# Antibody variants against a bacterial copper chaperone

The target is a bacterial copper chaperone, possibly a single domain of it: MTITLTVNGMNCGHCTQTITKAIMAIDAKATVETDIPSKTVKVSTEVDREKISAAVVDAGYDVLSIV

The starting antibody Fv, with VH and VL each numbered sequentially: VH: EVQLVESGGGLVQPGGSLRLSCAASGFTISGKFMNWVRQAPGKGLEWVGEILKLGINVTTHYAESVKGRFTISRDDSKNSLYLQMNSLKTEDTAVYYCARDDIKDEDDDDENYHVNPWGQGTTVTVSS VL: DIVMTQTPLSLSVTPGQPASISCKSSQSVLFHKGKYLLNWVLQKPGQSPQRLIYEASNRDSGVPDRFSGSGSGTDFTLKISRVEAEDVGVYYCMQFQGLPTFGQGTKLEIK

Co-folded model of the target and the binder:
Amino acid sequence: MTITLTVNGMNCGHCTQTITKAIMAIDAKATVETDIPSKTVKVSTEVDREKISAAVVDAGYDVLSIV
Amino acid sequence: EVQLVESGGGLVQPGGSLRLSCAASGFTISGKFMNWVRQAPGKGLEWVGEILKLGINVTTHYAESVKGRFTISRDDSKNSLYLQMNSLKTEDTAVYYCARDDIKDEDDDDENYHVNPWGQGTTVTVSS
Amino acid sequence: DIVMTQTPLSLSVTPGQPASISCKSSQSVLFHKGKYLLNWVLQKPGQSPQRLIYEASNRDSGVPDRFSGSGSGTDFTLKISRVEAEDVGVYYCMQFQGLPTFGQGTKLEIK
């Protein structure tokens, strides 16, 4: 239900916009909470965690871990 | 025609509250960072805060000088942005502008990207 | 926060002569995909701010071609090839790579 990604390269507000758009493209109902200092993206979704991670990578960001 | 129009400014005493509005036309504010920026008399531009809404996901950030006192909100049905200002101080006296932050995106309309994203401003005076 | 430093803070220019304004940021304003999140804004006397240049080098619609922006990383320049009377005002650089911040402004006057 809730997935936390640690993301390299999420340095700015517009980075969080890009990442949030990428996740919402595969699940329009996902809730996405970003935190720039910790480099984390918390996602509440019914979509498979590997698909969420792939969407973030396709947007141009490295996913360092998934919890 | 892309346009932003601020309203709701006025004279208020220290400790008071005021709500500013910004009506957008010619583009939808959904998916865009929208900002409040202020300018004290005779001074430069100071960012106040920003809001982004992507579907149900809302992100806000505030300048330290207003954090805890000011709240940015939006009403998508009216394509409007709001600034609720509480616990006002004399140093909050300024002209308040709303403005759009954009980067070019593959999904955005390129013609809207080339338009001036600033409103005309509304004046807030905090004085005894 | 990213500090934006403009030089000079004031310019007095004879009409028809060029002008140049420097803006330096305390850290890079480079965004993903090679874009610089840096704008130049003009505030004419008694008017609201208006954007002139976006993403460091692109002119907004209706901005005369005598205005040009250049630079990369932390060093940016606004140039006016031939200053006209209507160019009077205060010029600000701003970045929005981090939380938005503005330079101090450069006041342009006609001699």
């Amino acid at each position: 239900m809730t997935i936390t990604l640690t993301v390299n390269g999420m340095n700015c507000g517009h980075c969080t916009q890009t990442i949030t758009k990428a996740i919402m493209a595969i699940d329009a109902k996902a809730t996405v909470e970003t935190d720039i200092p910790s480099k984390t993206v918390k996602v509440s979704t019914e979509v498979d965690r590997e698909k969420i991670s792939a969407a973030v990578v396709d947007a141009g960001y490295d996913v360092l871990s998934i919890v | 025609e892309v346009q932003l129009v601020e309203s709701g400014g006025g004279l208020v005493q220290p400790g008071g509250s005021l709500r500013l509005s910004c009506a957008a036309s010619g583009f939808t504010i959904s998916g865009k960072f929208m900002n409040w920026v202020r300018q004290a008399p005779g001074k430069g531009l100071e960012w106040v805060g920003e809001i982004l809404k992507l579907g149900i996901n809302v992100t806000t950030h505030y300048a330290e000088s207003v954090k805890g006192r000011f709240t940015i909100s939006r009403d998508d049905s009216k394509n409007s942005l709001y600034l609720q200002m509480n616990s006002l101080k004399t140093e909050d006296t300024a002209v308040y502008y709303c403005a759009r932050d954009d980067i070019k995106d593959e999904d955005d309309d390129d013609e809207n990207y080339h338009v001036n994203p600033w409103g005309q401003g509304t004046t807030v005076t905090v004085s005894s | 926060d990213i500090v934006m430093t403009q030089t000079p803070l004031s310019l007095s220019v004879t009409p028809g002569q060029p002008a140049s304004i420097s803006c330096k940021s305390s850290q890079s304003v480079l965004f993903h995909k090679g874009k610089y999140l840096l704008n130049w804004v003009l505030q004419k006397p008694g008017q609201s701010p208006q954007r002139l240049i976006y993403e460091a080098s692109n002119r907004d619609s209706g901005v005369p071609d005598r205005f040009s922006g250049s630079g990369s990383g932390t060093d940016f320049t606004l140039k006016i090839s031939r200053v006209e009377a209507e160019d009077v005002g205060v010029y600000y650089c701003m970045q929005f790579q981090g939380l938005p911040t503005f330079g101090q402004g450069t006041k342009l006057e006609i001699k």

All structures and binding outcomes here are computed predictions, and none has been measured.

## CDR-L1 and the contacts with target His14 and Gln17

The first candidate changes VL His32 to Arg, in CDR-L1, and ranks higher than the start. The histidine grazes target Ala59 and Gly60, while the arginine lightly touches Thr18, Ala59 and Tyr61. Its longer reach may suit this patch, but the pose also shifts, so the cause is uncertain. This becomes the best design so far.

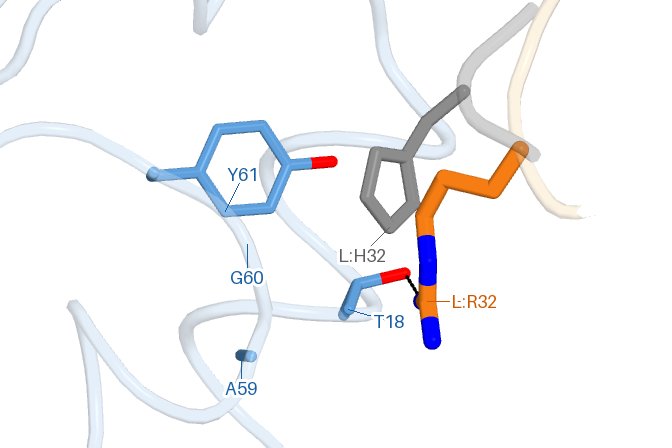
VL His32 to Arg, with the old side chain gray, the new one orange, and target Thr18, Ala59, Gly60 and Tyr61 blue. Dashes in these pictures mark polar contacts in a single prediction; the discussion ignores those that don't recur across predictions.

Next, VH Leu52 to Gly in CDR-H2 comes with VL Leu37 to Asn in CDR-L1, and predicted affinity falls sharply. The leucines rest against target Gln17 and His14, respectively, and without them no reliable pose emerges. Lost nonpolar packing is a likely cause, though the two effects cannot be separated. Both leucines stay.

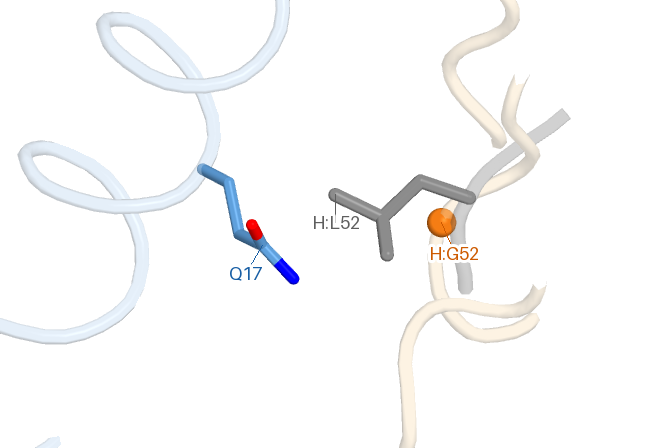
VH Leu52 to Gly, beside target Gln17.

Pairing VH Gly31 to Glu in CDR-H1 with VL Phe96 to Trp in CDR-L3 leaves the ranking about the same. VH position 31 still only brushes target Gln17, and either aromatic ring lies against target His14. VH Asp101 gains packing and a hydrogen bond with that histidine, yet the added contacts bring no clear advantage. Neither change is kept.

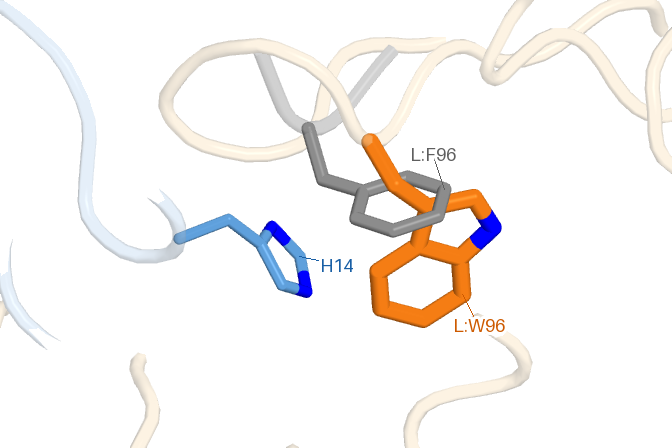
VL Phe96 to Trp, beside target His14.

## VH position 33 and the target helix

A candidate combining VH Phe33 to Trp in CDR-H1 with VH Asn57 to Thr in CDR-H2 ranks lower. In the best design so far, the phenylalanine covers Gly13, His14 and Gln17 on a target helix. The asparagine sits against target Thr20, Thr31 and Val32 and hydrogen-bonds to the backbone of Ala30 and Val32. The candidate has no dependable pose to show which contacts suffer, and it is dropped.

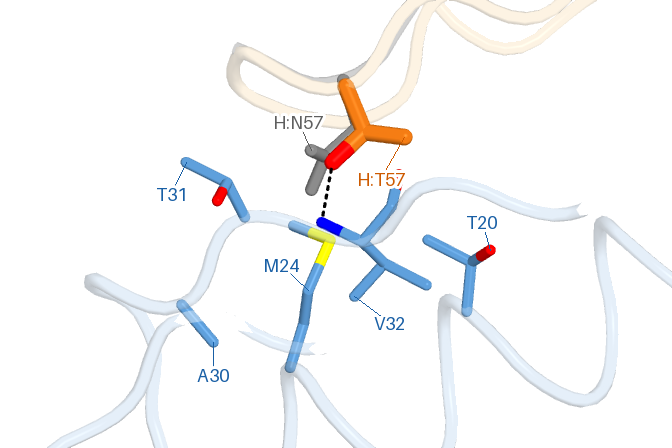
VH Asn57 to Thr, with target Thr20, Met24, Ala30, Thr31 and Val32.

Together, VH Gly31 to Glu and VH Phe33 to Val are predicted to be harmful. Valine keeps the contact with target His14 but loses Gly13 and Gln17. VH Leu54 also leaves target Met24, and VL Phe31 leaves target His14. New hydrogen bonds, from the VH Glu31 backbone to target Gln17 and from VH Glu50 to the target Gly13 backbone, apparently cannot repay the lost packing.

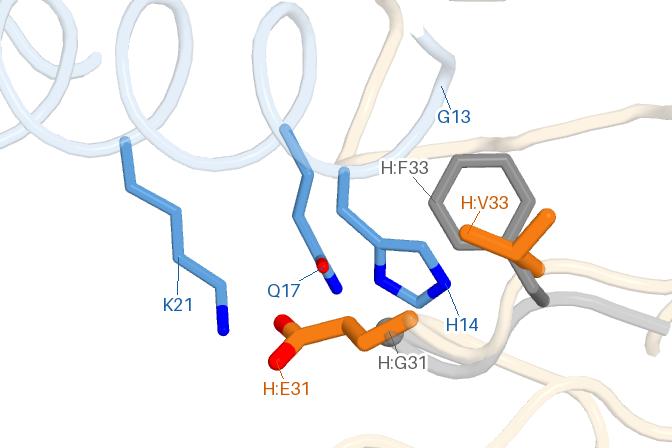
VH Phe33 to Val and VH Gly31 to Glu, with target Gly13, His14, Gln17 and Lys21.

With VH Gly31 to Ser and VH Phe33 to Ser, predicted affinity again falls below the best design so far. This candidate cannot be placed on the target with confidence. Serine is probably too small to cover the helix as the ring does, although VH position 31 changes too, as it does in the valine candidate. Neither pair is carried forward.

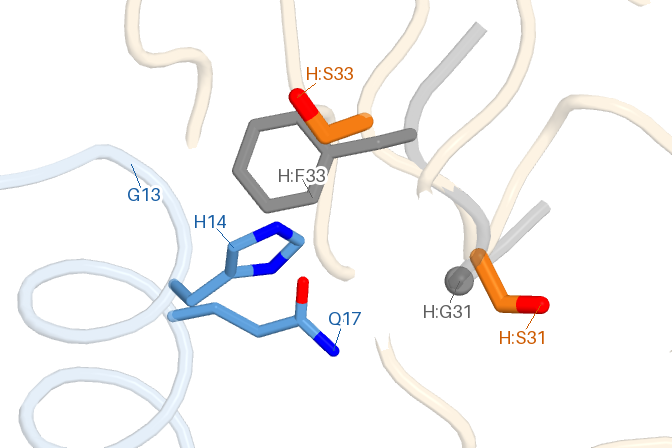
VH Phe33 to Ser and VH Gly31 to Ser, with target Gly13, His14 and Gln17.

The next candidate joins VH Phe33 to Trp with VL Gln97 to Ala, in CDR-L3, and ranks higher. Tryptophan preserves the packing on target Gly13, His14 and Gln17 and adds a hydrogen bond to Gln17, something a phenylalanine ring has no donor for. VL position 97 goes from skimming target Asn11 and Cys12 to skimming only Cys12. The new bond plausibly helps, though neither change is tested alone. The result also suggests that VH Thr57 is the liability in the earlier pairing with this tryptophan. Both changes are kept.

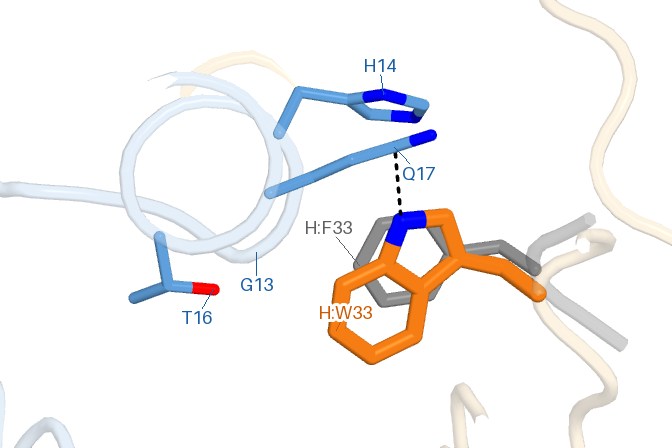
VH Phe33 to Trp, with target Gly13, His14, Thr16 and Gln17.

## Polar contacts at target Lys21, Tyr61 and Val32

Changing VH Asp105 to Phe in CDR-H3 and VL Arg32 to Met lowers predicted affinity. The aspartate's salt bridge with target Lys21 gives way to ring packing on target Gln17. In the best design so far, VL Arg32 now hydrogen-bonds to target Tyr61 and the Ala59 backbone, besides leaning on Tyr61. Methionine retains only the packing. Both changes trade polar bonds for nonpolar contact, which probably explains the drop, and both are discarded.

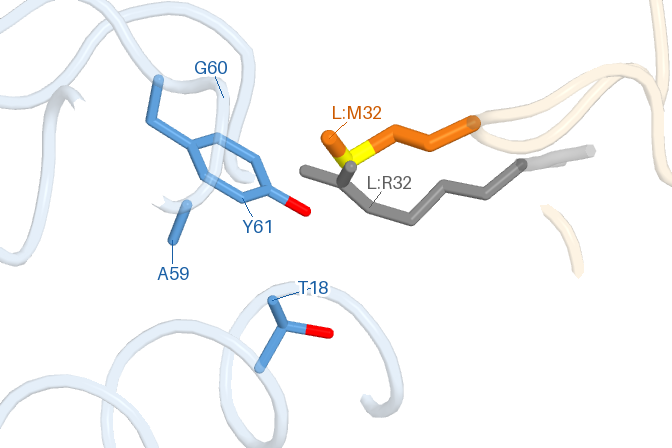
VL Arg32 to Met, with target Thr18, Ala59, Gly60 and Tyr61.

VH Asn57 to Ile, together with VL Phe31 to Gln in CDR-L1, ranks lower. Isoleucine still meets target Thr20, Thr31 and Val32 and adds Met24, but its side chain cannot hydrogen-bond to the target backbone. The glutamine gives up the ring's contacts with target His14 and Cys15 and finds no stable partner. VH Ile56 also loses target Thr31, and VL Phe96 loses target His14. Either change could be responsible, and neither stays.

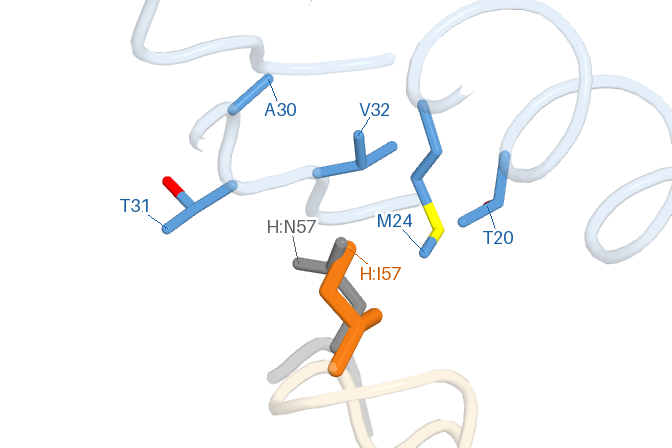
VH Asn57 to Ile, with target Thr20, Met24, Ala30, Thr31 and Val32.

## The side chains around target His14

When VL Phe31 to Trp accompanies VL Phe96 to Arg, predicted affinity rises. The larger ring holds on to target His14 and Cys15 and extends to Cys12. The arginine lies against target His14, as the phenylalanine does, and adds a hydrogen bond to it. Broader aromatic cover, the new bond or both may account for the gain. The pair enters the best design so far.

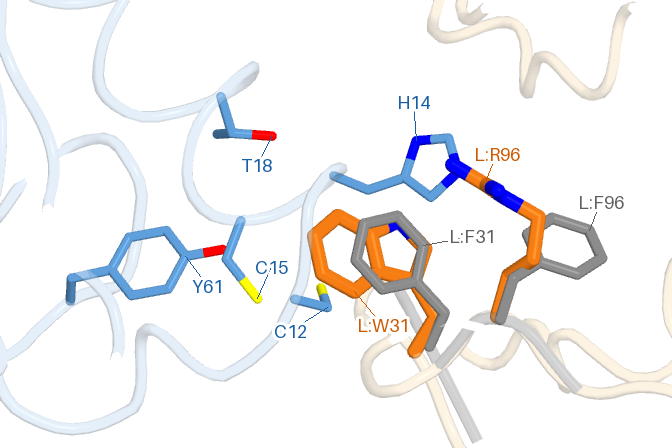
VL Phe31 to Trp and VL Phe96 to Arg, with target Cys12, His14 and Cys15.

The following candidate makes VH Asp101 to Asn in CDR-H3 and reverts VL Arg96 to Phe, and it ranks higher still. The aspartate has no lasting target contact, and the asparagine only grazes target His14. VL Phe96 packs against that histidine without the arginine's hydrogen bond, while VH Asp107 now supplies one. Arginine is therefore dispensable in this setting, and removing a charge from CDR-H3 may help the loop settle. Both changes carry forward.

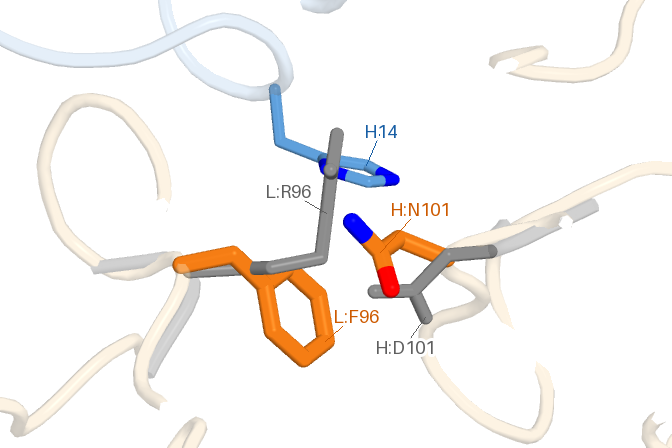
VL Arg96 to Phe and VH Asp101 to Asn, around target His14.

## CDR-L3 at the target loop, CDR-H2 at the strand

VH Glu106 to Ser in CDR-H3 plus VL Gly98 to Ile in CDR-L3 is predicted to be very harmful. Serine loses the glutamate's faint contact with target Lys21. Where glycine just brushes target Asn11 and Cys12, isoleucine presses on Asn11. Two hydrogen bonds disappear elsewhere, from VH Asp107 to target His14 and from VL Arg32 to target Tyr61. The added bulk may displace the binder, or the serine may alter CDR-H3. The pair is rejected.

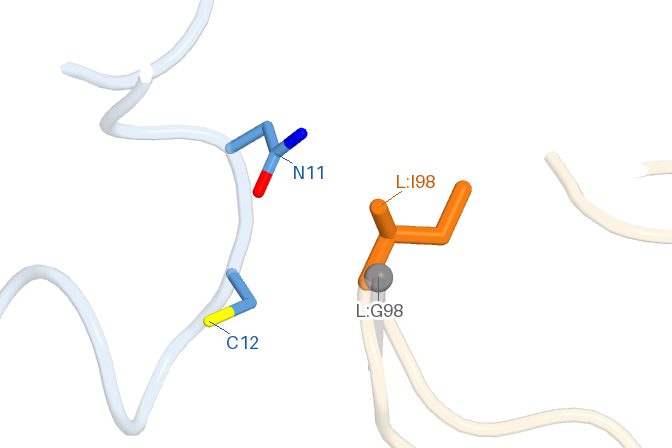
VL Gly98 to Ile, beside target Asn11 and Cys12.

In CDR-H2, VH Ile56 to Thr with VH Asn57 to Met ranks far lower. Threonine loses the packing on target Thr31, and VH Leu54 parts from target Met24. Methionine touches target Thr20, Met24, Thr31 and Val32 but lacks the asparagine's backbone hydrogen bonds. Candidates with Thr, Ile or Met at VH position 57 all rank lower, which points to those bonds, although each carries a second change. The loop stays as it is.

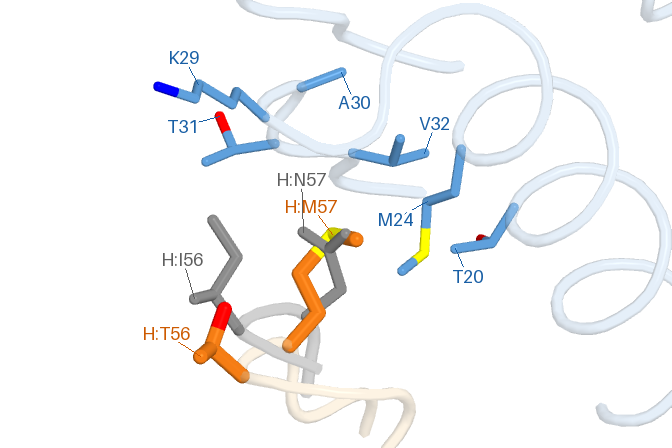
VH Asn57 to Met and VH Ile56 to Thr, with target Thr20, Met24, Ala30, Thr31 and Val32.

On its own, VL Gly98 to Met makes predicted affinity fall steeply. Like isoleucine, methionine replaces a light touch on target Asn11 and Cys12 with packing against Asn11. That contact alone does not explain the loss. The position may lack room for a large side chain, or CDR-L3 may need glycine's backbone flexibility. Glycine is retained.

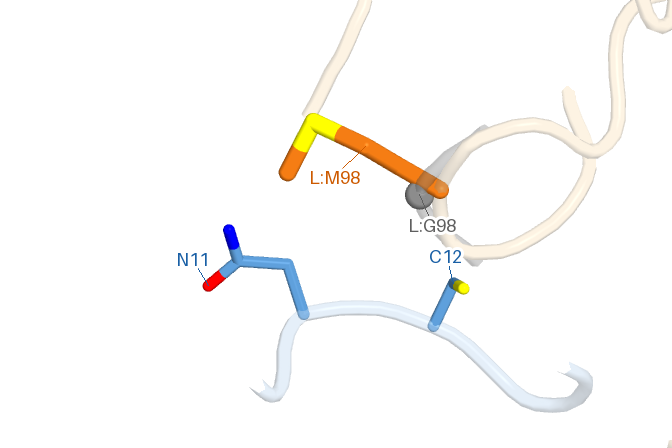
VL Gly98 to Met, beside target Asn11 and Cys12.

## The helix face at target His14 and Gln17

A candidate with VH Trp33 to Arg and, in CDR-H3, VH Ile103 to Arg ranks much lower. VH Arg33 still touches target His14 and hydrogen-bonds to Gln17, but no longer packs against Gly13 or Gln17. VH Arg103 keeps the contact with target His14 and adds a hydrogen bond. That histidine also gains packing from VL Leu37 and a bond from the VL Phe96 backbone, while losing its bond to VH Asp107. Crowding two positive charges here and removing the ring may outweigh the gains. Neither change is adopted.

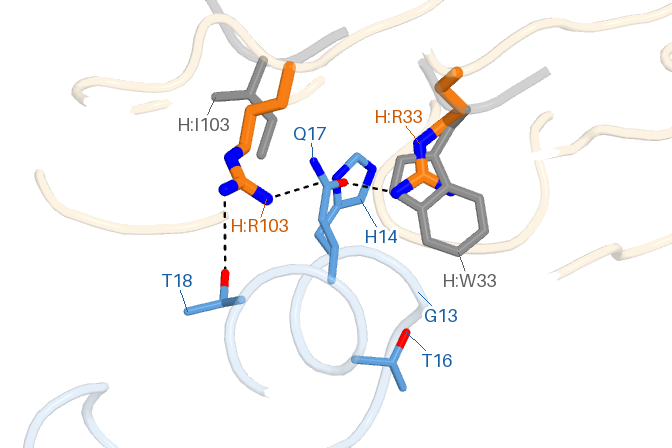
VH Trp33 to Arg and VH Ile103 to Arg, with target Gly13, His14 and Gln17.

With VH Leu52 to Phe and VL Phe96 to Thr, predicted affinity falls a long way. The new phenylalanine meets target Gln17 as leucine does, but threonine only skims target Cys12 and His14. That histidine also loses VH Trp33 packing and the VH Asp107 hydrogen bond, while VH His61 gains contact with target Thr16. A looser enclosure of the histidine is a likely cause, and the candidate is set aside.

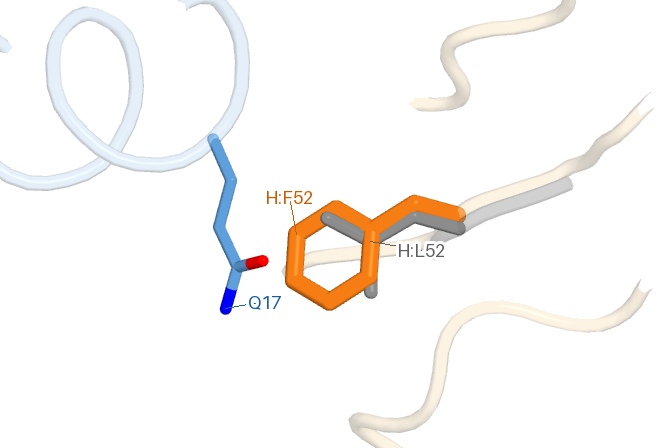
VH Leu52 to Phe, beside target Gln17.

## The whole interface

The best design overall is the candidate that introduces VH Asn101 and restores VL Phe96. It differs from the start by VH Phe33 to Trp, VH Asp101 to Asn, VL Phe31 to Trp, VL His32 to Arg and VL Gln97 to Ala. It ranks far higher than the start, and its interface is modelled with confidence.

Its sequence is: VH: EVQLVESGGGLVQPGGSLRLSCAASGFTISGKWMNWVRQAPGKGLEWVGEILKLGINVTTHYAESVKGRFTISRDDSKNSLYLQMNSLKTEDTAVYYCARNDIKDEDDDDENYHVNPWGQGTTVTVSS VL: DIVMTQTPLSLSVTPGQPASISCKSSQSVLWRKGKYLLNWVLQKPGQSPQRLIYEASNRDSGVPDRFSGSGSGTDFTLKISRVEAEDVGVYYCMQFAGLPTFGQGTKLEIK

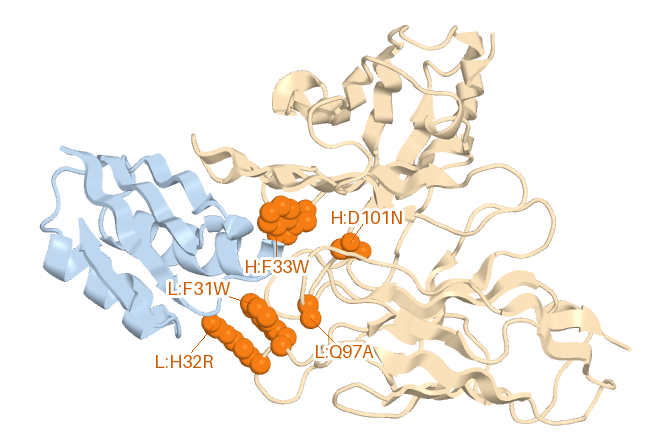
The final complex, with the target pale blue, the binder pale orange and the side chains that differ from the start as orange spheres.

The predictions favor aromatic and aliphatic side chains around target His14 and Gln17. VH Trp33 covers both and hydrogen-bonds to the glutamine, which VH Leu52 also touches. VL Trp31, VL Phe96 and VH Ile103 surround the histidine, and VH Asp107 gives it a polar partner. Farther out, the favored design pairs nonpolar packing from VH Leu54 and VH Ile56 with hydrogen bonds from VH Asn57 to the target backbone at Ala30 and Val32, and from VL Arg32 to target Ala59 and Tyr61.

The clearest thing to avoid is a bulky replacement for VL Gly98. Evidence from paired changes also argues against small residues at VH position 33 or VL position 96, arginines together at VH positions 33 and 103, and nonpolar substitutes for VH Asn57 or VL Arg32.